# Single substitutions in a minibinder against a HIT family protein

Target, a HIT family protein from Gammaproteobacteria (possibly one domain of it): MEREHWVVNHRVGSIYPGYLMVASRQRVSDIWELNQESLAQLGPVLAEVERSVRLVYQPYKVLVCKLGFSKGFDCHFHVIPVHDWVLSEIASHHYYSNEPDGNDVMLYINREYCENQCLEKSSRIALNAAAEIKNILKP

Starting minibinder, 78 residues: SRSAASKYRFFVRDADGKRQELSLKEYAARLLEFKKSKSEFAAEFSIQIVDDDVTQEDLDEVAKALAEAEKEATLKSQ

Predicted starting complex, target first:
């Protein structure tokens, strides 16, 4: 998906279905640096992205996070559908609490599905996301 | 029937934020460089479907082609 001020893509290297990134077209790192037009469209864009993710995946919940610790010029947001099957995995995992909070869920998803994944598998997820969320991922 | 790869378009954003269209092989090479550099968010990659007739077989073929192009890029960098 491309809008006048925001771009939406599936997270590079992730095998987690529907893990989307919403990035500003403006080359700045943080929300306070965004121009008024980008700020005005941020809420509508995030709402459109979440609605589309919910329609395709029917997740338990959608997490929206601004992290931005890394050196980058694009202000961006993580939009992460929490699938029921990942909650089941966390609940049965000896390393995690049986009542995980949003930080636990996000950390689990990143560790297990977004780090050190092979290109063929992550590419299959990105190709499938393009087919399933085509209105969001189209320019 | 058209080739599976022709049903997809591959893009990367350049330093000015503009989309640059890449061939499948160029896309795979750029992904490999990105993953090797452990770059923190220097470039953004996207894939677009050309039309609605993409099948699971097309997806499988394109995913294999991307993996093969990565291997070729890896060998050239050695």
């Amino acid at each position: 998906m491309e809008r006048e001020h925001w771009v939406v893509n599936h997270r590079v290297g992730s095998i987690y279905p529907g893990y989307l990134m919403v990035a500003s077209r403006q080359r700045v790192s943080d929300i306070w640096e965004l121009n008024q037009e980008s700020l005005a469209q941020l809420g509508p864009v995030l709402a459109e992205v979440e609605r589309s993710v919910r329609l395709v995946y029917q997740p338990y919940k959608v997490l929206v996070c601004k992290l931005g610790f890394s050196k980058g010029f694009d202000c961006h947001f993580h939009v992460i559908p929490v699938h029921d099957w990942v909650l089941s995995e966390i609940a049965s995992h000896h390393y995690y609490s049986n009542e995980p909070d949003g930080n636990d869920v996000m950390l689990y998803i990143n560790r297990e599905y977004c780090e050190n994944q092979c290109l063929e598998k992550s590419s299959r997820i990105a190709l499938n996301a393009a087919a399933e969320i085509k209105n969001i991922l189209k320019p | 029937s058209r080739s599976a790869a022709s049903k997809y378009r591959f893009f990367v954003r350049d330093a000015d934020g503009k989309r640059q269209e890449l061939s499948l092989k160029e896309y795979a090479a750029r992904l490999l460089e990105f993953k090797k550099s452990k770059s923190e968010f220097a470039a953004e990659f996207s894939i677009q479907i050309v039309d609605d007739d993409v099948t699971q077989e097309d997806l499988d073929e394109v995913a294999k082609a991307l993996a093969e192009a990565e291997k070729e890029a890896t060998l050239k960098s050695q």

The site combined a helical face of the target, running from L119 to L137, with neighbouring strands and loops. On the helical face, nonpolar A126, L127, A130 and A131 lay between basic R124 and K134. The strands and loops presented V12, aromatic F73 and H76, and charged E2, R27 and D74.

All structures and binding outcomes here were predicted, with no affinity measurements behind them. Each mutant was made from, and compared with, the best design so far, and every substitution was in the binder.

## 1. Q48E

Q48E left predicted binding essentially unchanged. In the binder's third strand, Q48 had rested against target P139. The glutamate, similar in size but negatively charged, could not be placed reliably, and the starting design was retained.

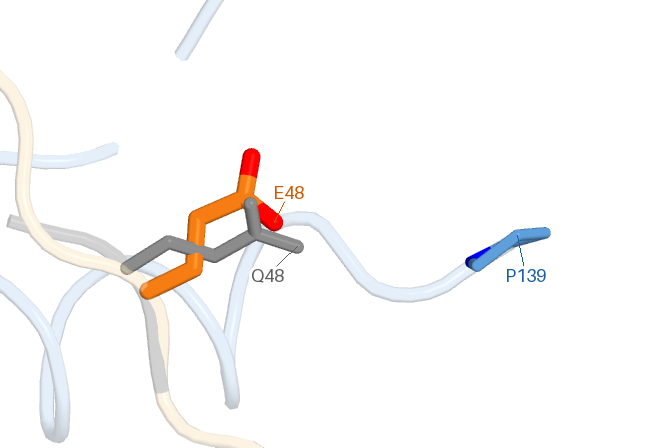
Q48E beside target P139, with the old side chain in gray, the new one in orange and target residues in blue. The close-ups each come from a single predicted structure, whose polar contacts are dashed; the description keeps to bonds found in a majority of the models.

## 2. R19L

The R19L mutant was comparable to the start by the score and was not kept. R19, in the second strand, had formed a salt bridge with target E2 and touched target P139. Leucine made no lasting contact, suggesting that those interactions contributed little overall.

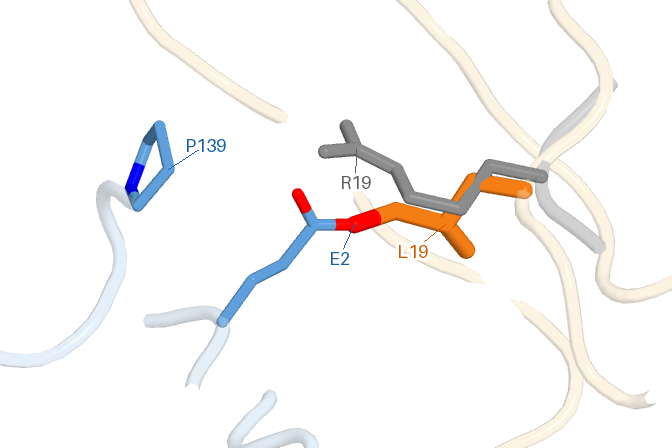
R19L with target E2 and P139.

## 3. A63E

A63E reduced predicted binding. A63, in the binder's second helix, had sat against target R124. Although glutamate could in principle pair with that arginine, its position was uncertain. The space may have suited only a small side chain.

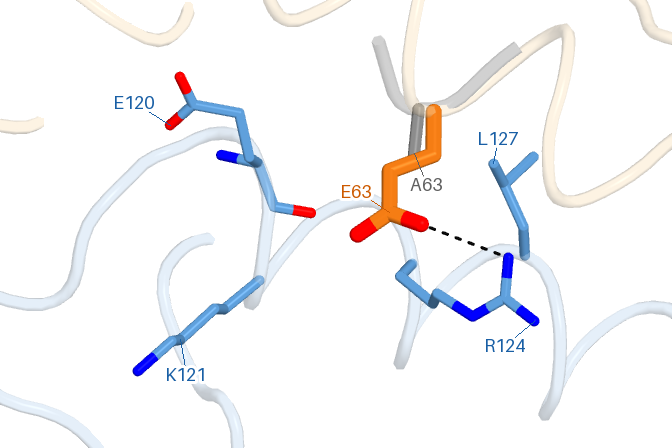
A63E with target E120, K121, R124 and L127.

## 4. E44D

E44D was predicted to bind better and became the best design so far. Binder loop residue E44 had lain near the like charge of target D74. The shorter aspartate remained near D74 but added a salt bridge to target R27, a plausible source of the gain. Elsewhere, binder F41 picked up target F73, while binder K35 lost its hydrogen bond to the backbone of target Q117.

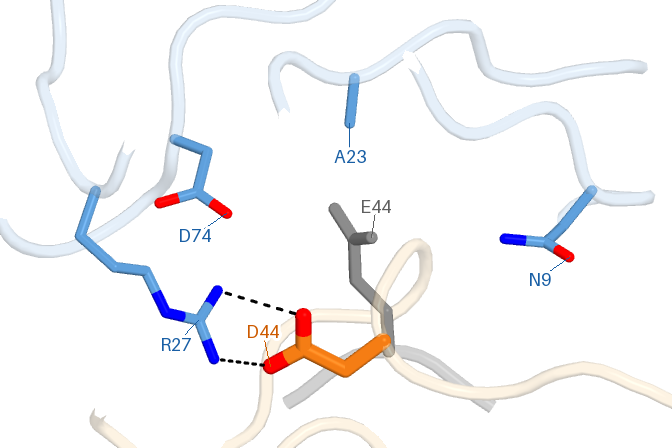
E44D among target N9, A23, R27 and D74.

## 5. G17N

Adding G17N to the E44D design made no appreciable difference to predicted binding, and it was dropped. G17, in the second strand, had only grazed target R27. Asparagine lay against target R25 and hydrogen-bonded to its backbone. Losses elsewhere may have offset this: binder R13 no longer bonded to the backbone of target S24, and binder I47 left target A130.

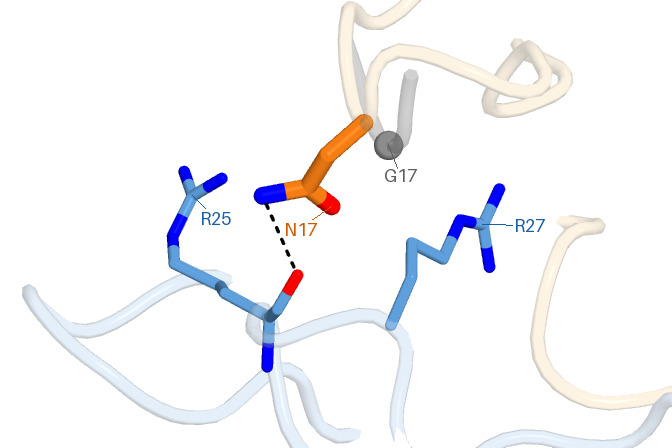
G17N with target R25 and R27.

## 6. K35R

K35R was level with the best design so far by the score and was not retained. In the first helix, lysine had leaned on target L119, whereas arginine merely brushed L119 and Q117. Binder D60 gained packing against target R124 and binder I47 lost it against target A126 and A130, with no evident net effect.

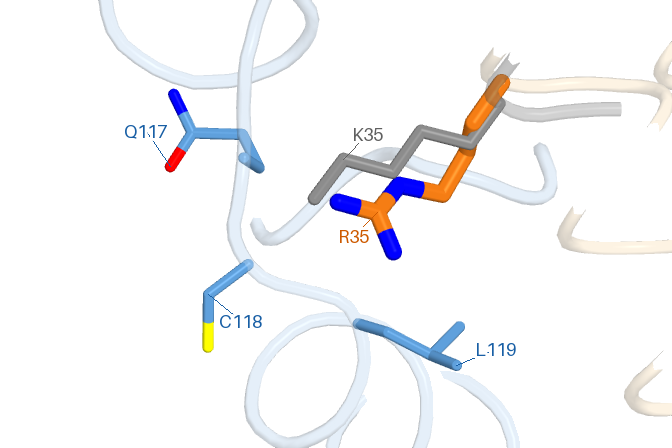
K35R with target Q117, C118 and L119.

## 7. Q48E

Q48E, this time made in the E44D background, improved predicted binding, and E44D/Q48E was carried forward. Glutamine had contacted target P139, while glutamate made only a glancing contact with target M1. These contacts did not explain the gain. The same substitution had been neutral in the starting design, so its effect may have depended on the background.

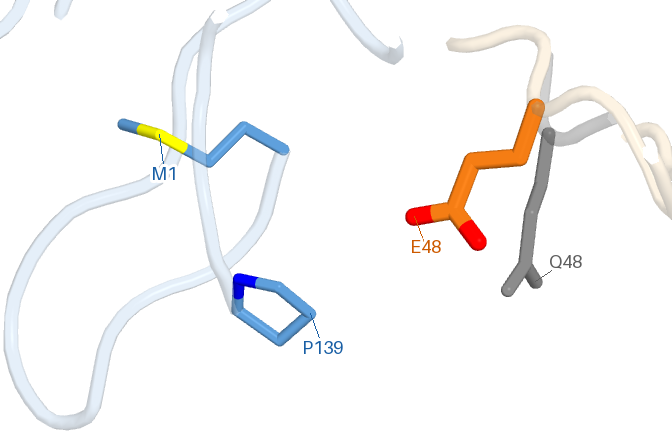
Q48E with target M1 and P139.

## 8. L59V

The L59V mutant was superior by the score, making E44D/Q48E/L59V the best design so far. L59, in the second helix, had contacted target R124, L127 and N128. Valine kept R124 and N128 but withdrew from L127, and binder Y8 gained a hydrogen bond to the L127 backbone. The smaller side chain may have let the tyrosine settle against the target helix.

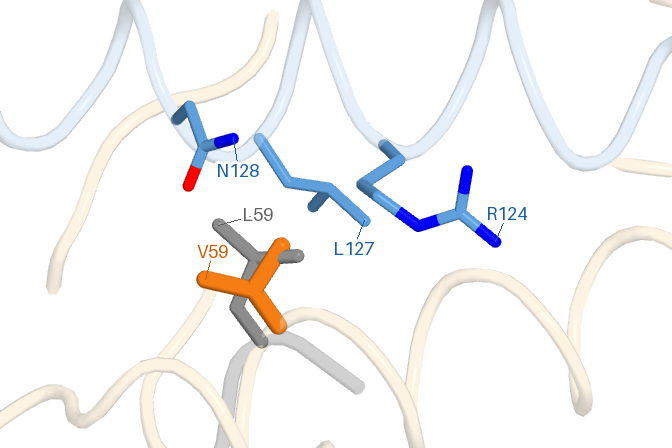
L59V facing target R124, L127 and N128.

## 9. F41N

With F41N, predicted binding was about the same, and the substitution was not kept. The binder's loop phenylalanine had covered target A23, F73, D74 and H76, of which asparagine reached only F73. Broad as it was, the aromatic contact appeared dispensable.

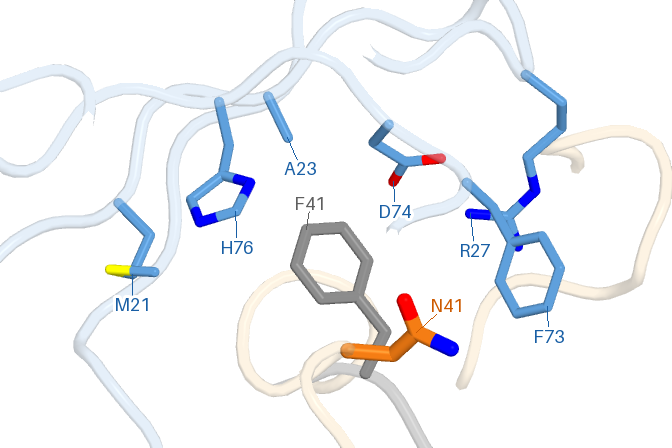
F41N with target M21, A23, R27, F73, D74 and H76.

## 10. D44G

D44G was predicted to bind worse. Glycine gave up the salt bridge to target R27 and held no stable contact, and the bridge from binder D52 to target K134 also disappeared. Removing the like charge beside target D74 evidently did not compensate. Together with E44D, this suggested that pairing with R27 was what made aspartate useful.

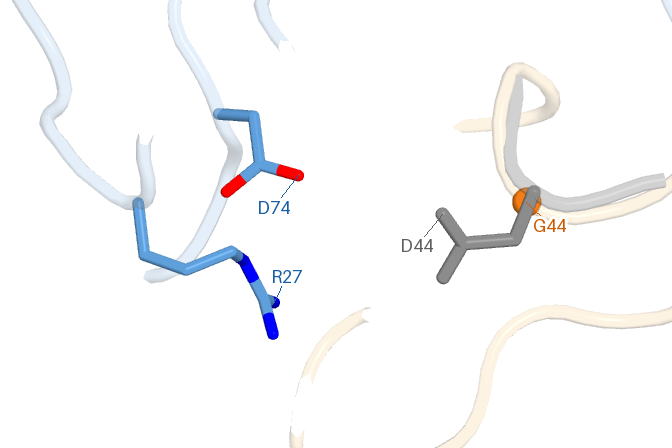
D44G with target R27 and D74.

## 11. V62A

Predicted binding was reduced by V62A. Valine in the second helix had packed against target L127, which alanine scarcely reached, so lost hydrophobic contact was a likely cause. The effects also spread: binder D52 switched its salt bridge from target K134 to K138, and binder K35 replaced L31 against target L119.

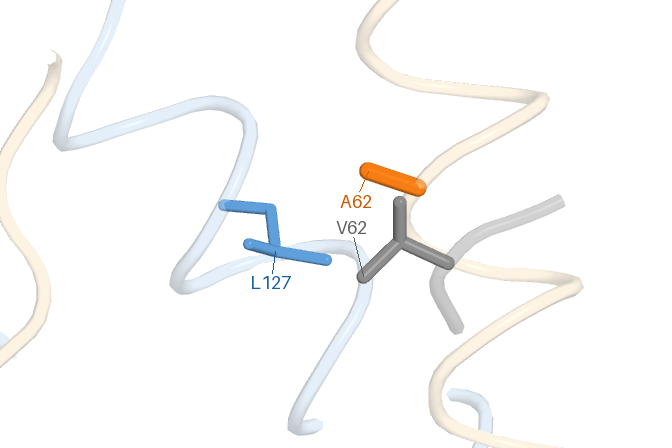
V62A opposite target L127.

## 12. I47L

I47L was inferior by the score. In the third strand, isoleucine had contacted target L127, and leucine touched both L127 and A126. Binder A43 meanwhile lost contact with target M21. The wider reach of leucine brought no benefit, perhaps because β-branched isoleucine better suited the strand and the shape of this surface.

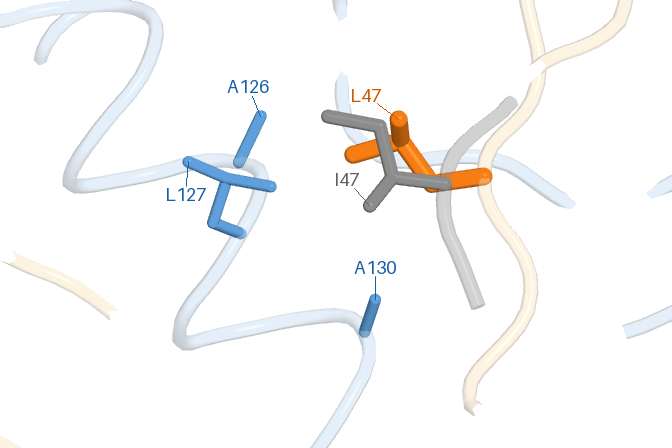
I47L with target A126, L127 and A130.

## 13. I47Y

I47Y, at the same position, greatly reduced predicted binding. Where isoleucine had met only target L127, tyrosine spread over A126, L127 and A130 and hydrogen-bonded to the backbone at A126 and L127. However, binder R13 and A43 came away from target V7 and M21, respectively. The bulky ring may have made its contacts at the expense of the wider fit.

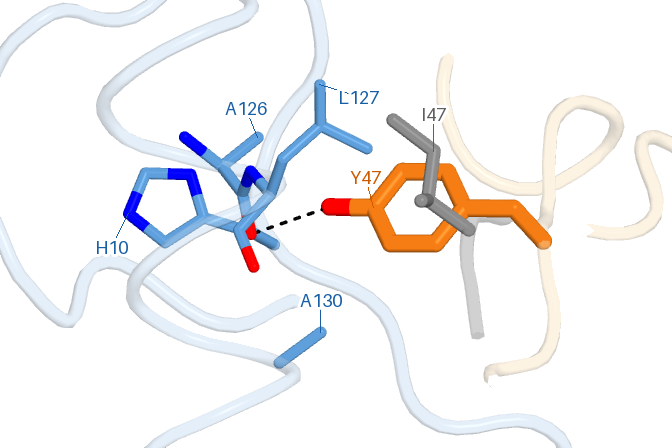
I47Y with target H10, A126, L127 and A130.

## 14. F41R

F41R had little effect on predicted binding and was not adopted. Arginine lost the phenylalanine's packing and brought a positive charge near target R27. As with F41N, this loop position appeared tolerant. Binder A43 again left target M21, so that loss alone was unlikely to explain the decline in other mutants.

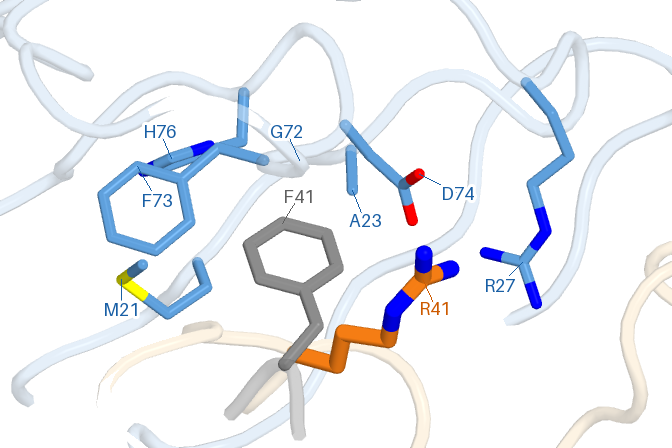
F41R with target M21, A23, R27, G72, F73, D74 and H76.

## 15. V62L

The V62L mutant was predicted to bind far worse. Leucine contacted target L127, as valine had, but binder I49 lost target A130, while binder V59 and A63 gained target L127 and E120, respectively. The longer side chain may have shifted how the second helix sat. With alanine also unfavourable, position 62 seemed to need the size and shape of valine.

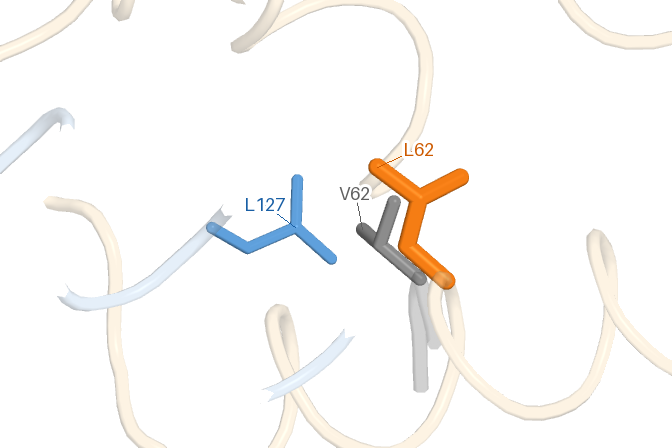
V62L opposite target L127.

## 16. Y8I

Y8I lowered predicted binding. Tyrosine in the binder's first strand had both lain against target L127 and hydrogen-bonded to its backbone. Isoleucine preserved the nonpolar contact but had no hydroxyl for the bond, which probably contributed to the decline. A new hydrogen bond from binder Q56 to target N128 did not make up for it.

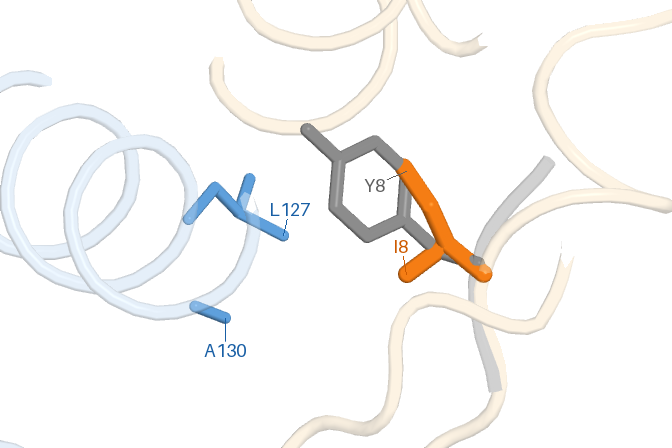
Y8I with target L127 and A130.

## 17. F45L

By the score, F45L was inferior to the best design so far. Both side chains met target V12 from the third strand, and binder G17 even gained a backbone hydrogen bond to target R25. The contacts offered no clear explanation, although an aromatic ring may have covered V12 more fully.

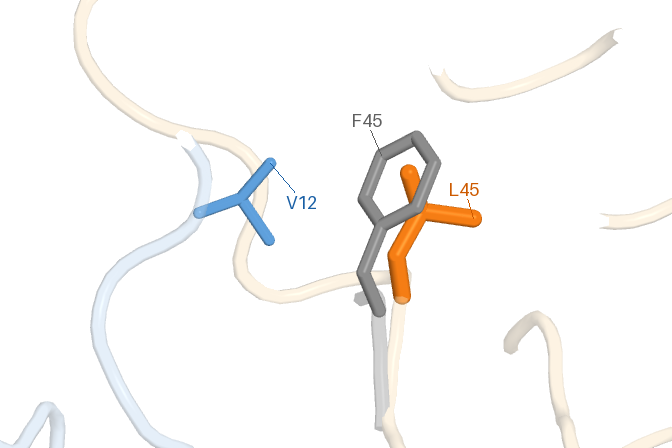
F45L beside target V12.

## 18. Y8L

Y8L sharply reduced predicted binding. Leucine could not be positioned with confidence, so it was unclear whether any contact with target L127 survived. Like isoleucine, it lacked the ring and hydroxyl of tyrosine, but why it fared so poorly remained unresolved.

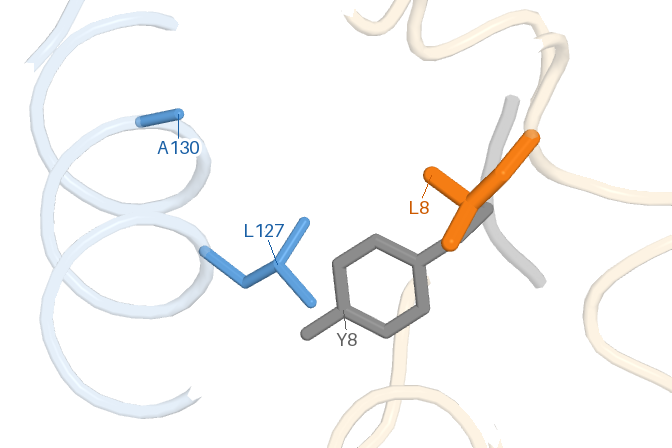
Y8L with target L127 and A130.

## 19. A67Y

A67Y was predicted to bind worse. Alanine and tyrosine both contacted target E120 from the second helix. With tyrosine, binder L31 lost target L119 and binder V59 lost target R124, while new contacts formed elsewhere. Accommodating the large ring may have displaced the binder along the helical face.

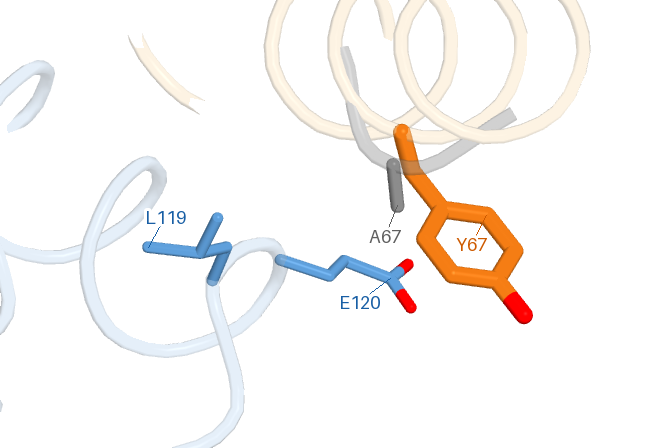
A67Y with target L119 and E120.

## Final design and preferences of the target

The best design overall was E44D/Q48E/L59V. It was far superior to the start by the score, and its interface was predicted with confidence.

Final sequence: SRSAASKYRFFVRDADGKRQELSLKEYAARLLEFKKSKSEFAADFSIEIVDDDVTQEDVDEVAKALAEAEKEATLKSQ

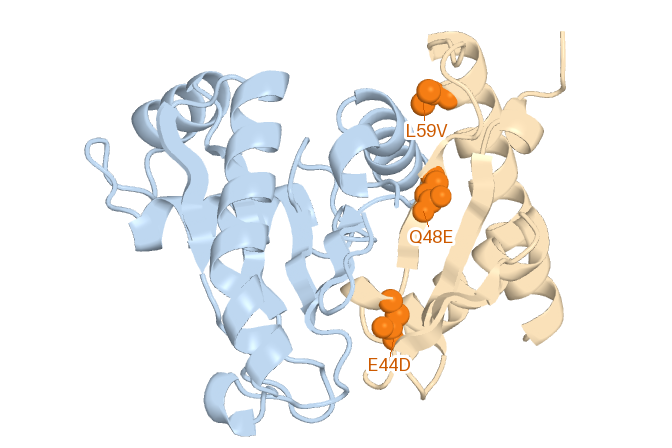
The whole final complex, with the target in pale blue, the binder in pale orange and the side chains changed by E44D/Q48E/L59V as orange spheres.

The predictions favoured a closely fitted hydrophobic cluster around target L127. On the binder, this meant tyrosine at position 8 for packing and a hydrogen bond to the target backbone, isoleucine at 47, valine at 62, and valine in preference to leucine at 59. Across the rest of the site, they favoured phenylalanine at 45 against target V12, aspartate at 44 to pair with target R27, and small alanines at 63 and 67 facing target R124 and E120. Glutamate at 48, which lay against target P139 in the final model, helped once D44 was present, for reasons that were unclear. Binder positions 17, 19, 35 and 41 tolerated the substitutions tried.

The changes to avoid, according to the predictions, were added bulk at binder positions 47, 62 and 67, glutamate at 63, aliphatic replacements for the aromatics at 8 and 45, and truncation at 44 or 62. Even conservative changes to leucine at 47 and 62 reduced predicted binding, suggesting that side-chain shape mattered more on the helical face than additional contacts did.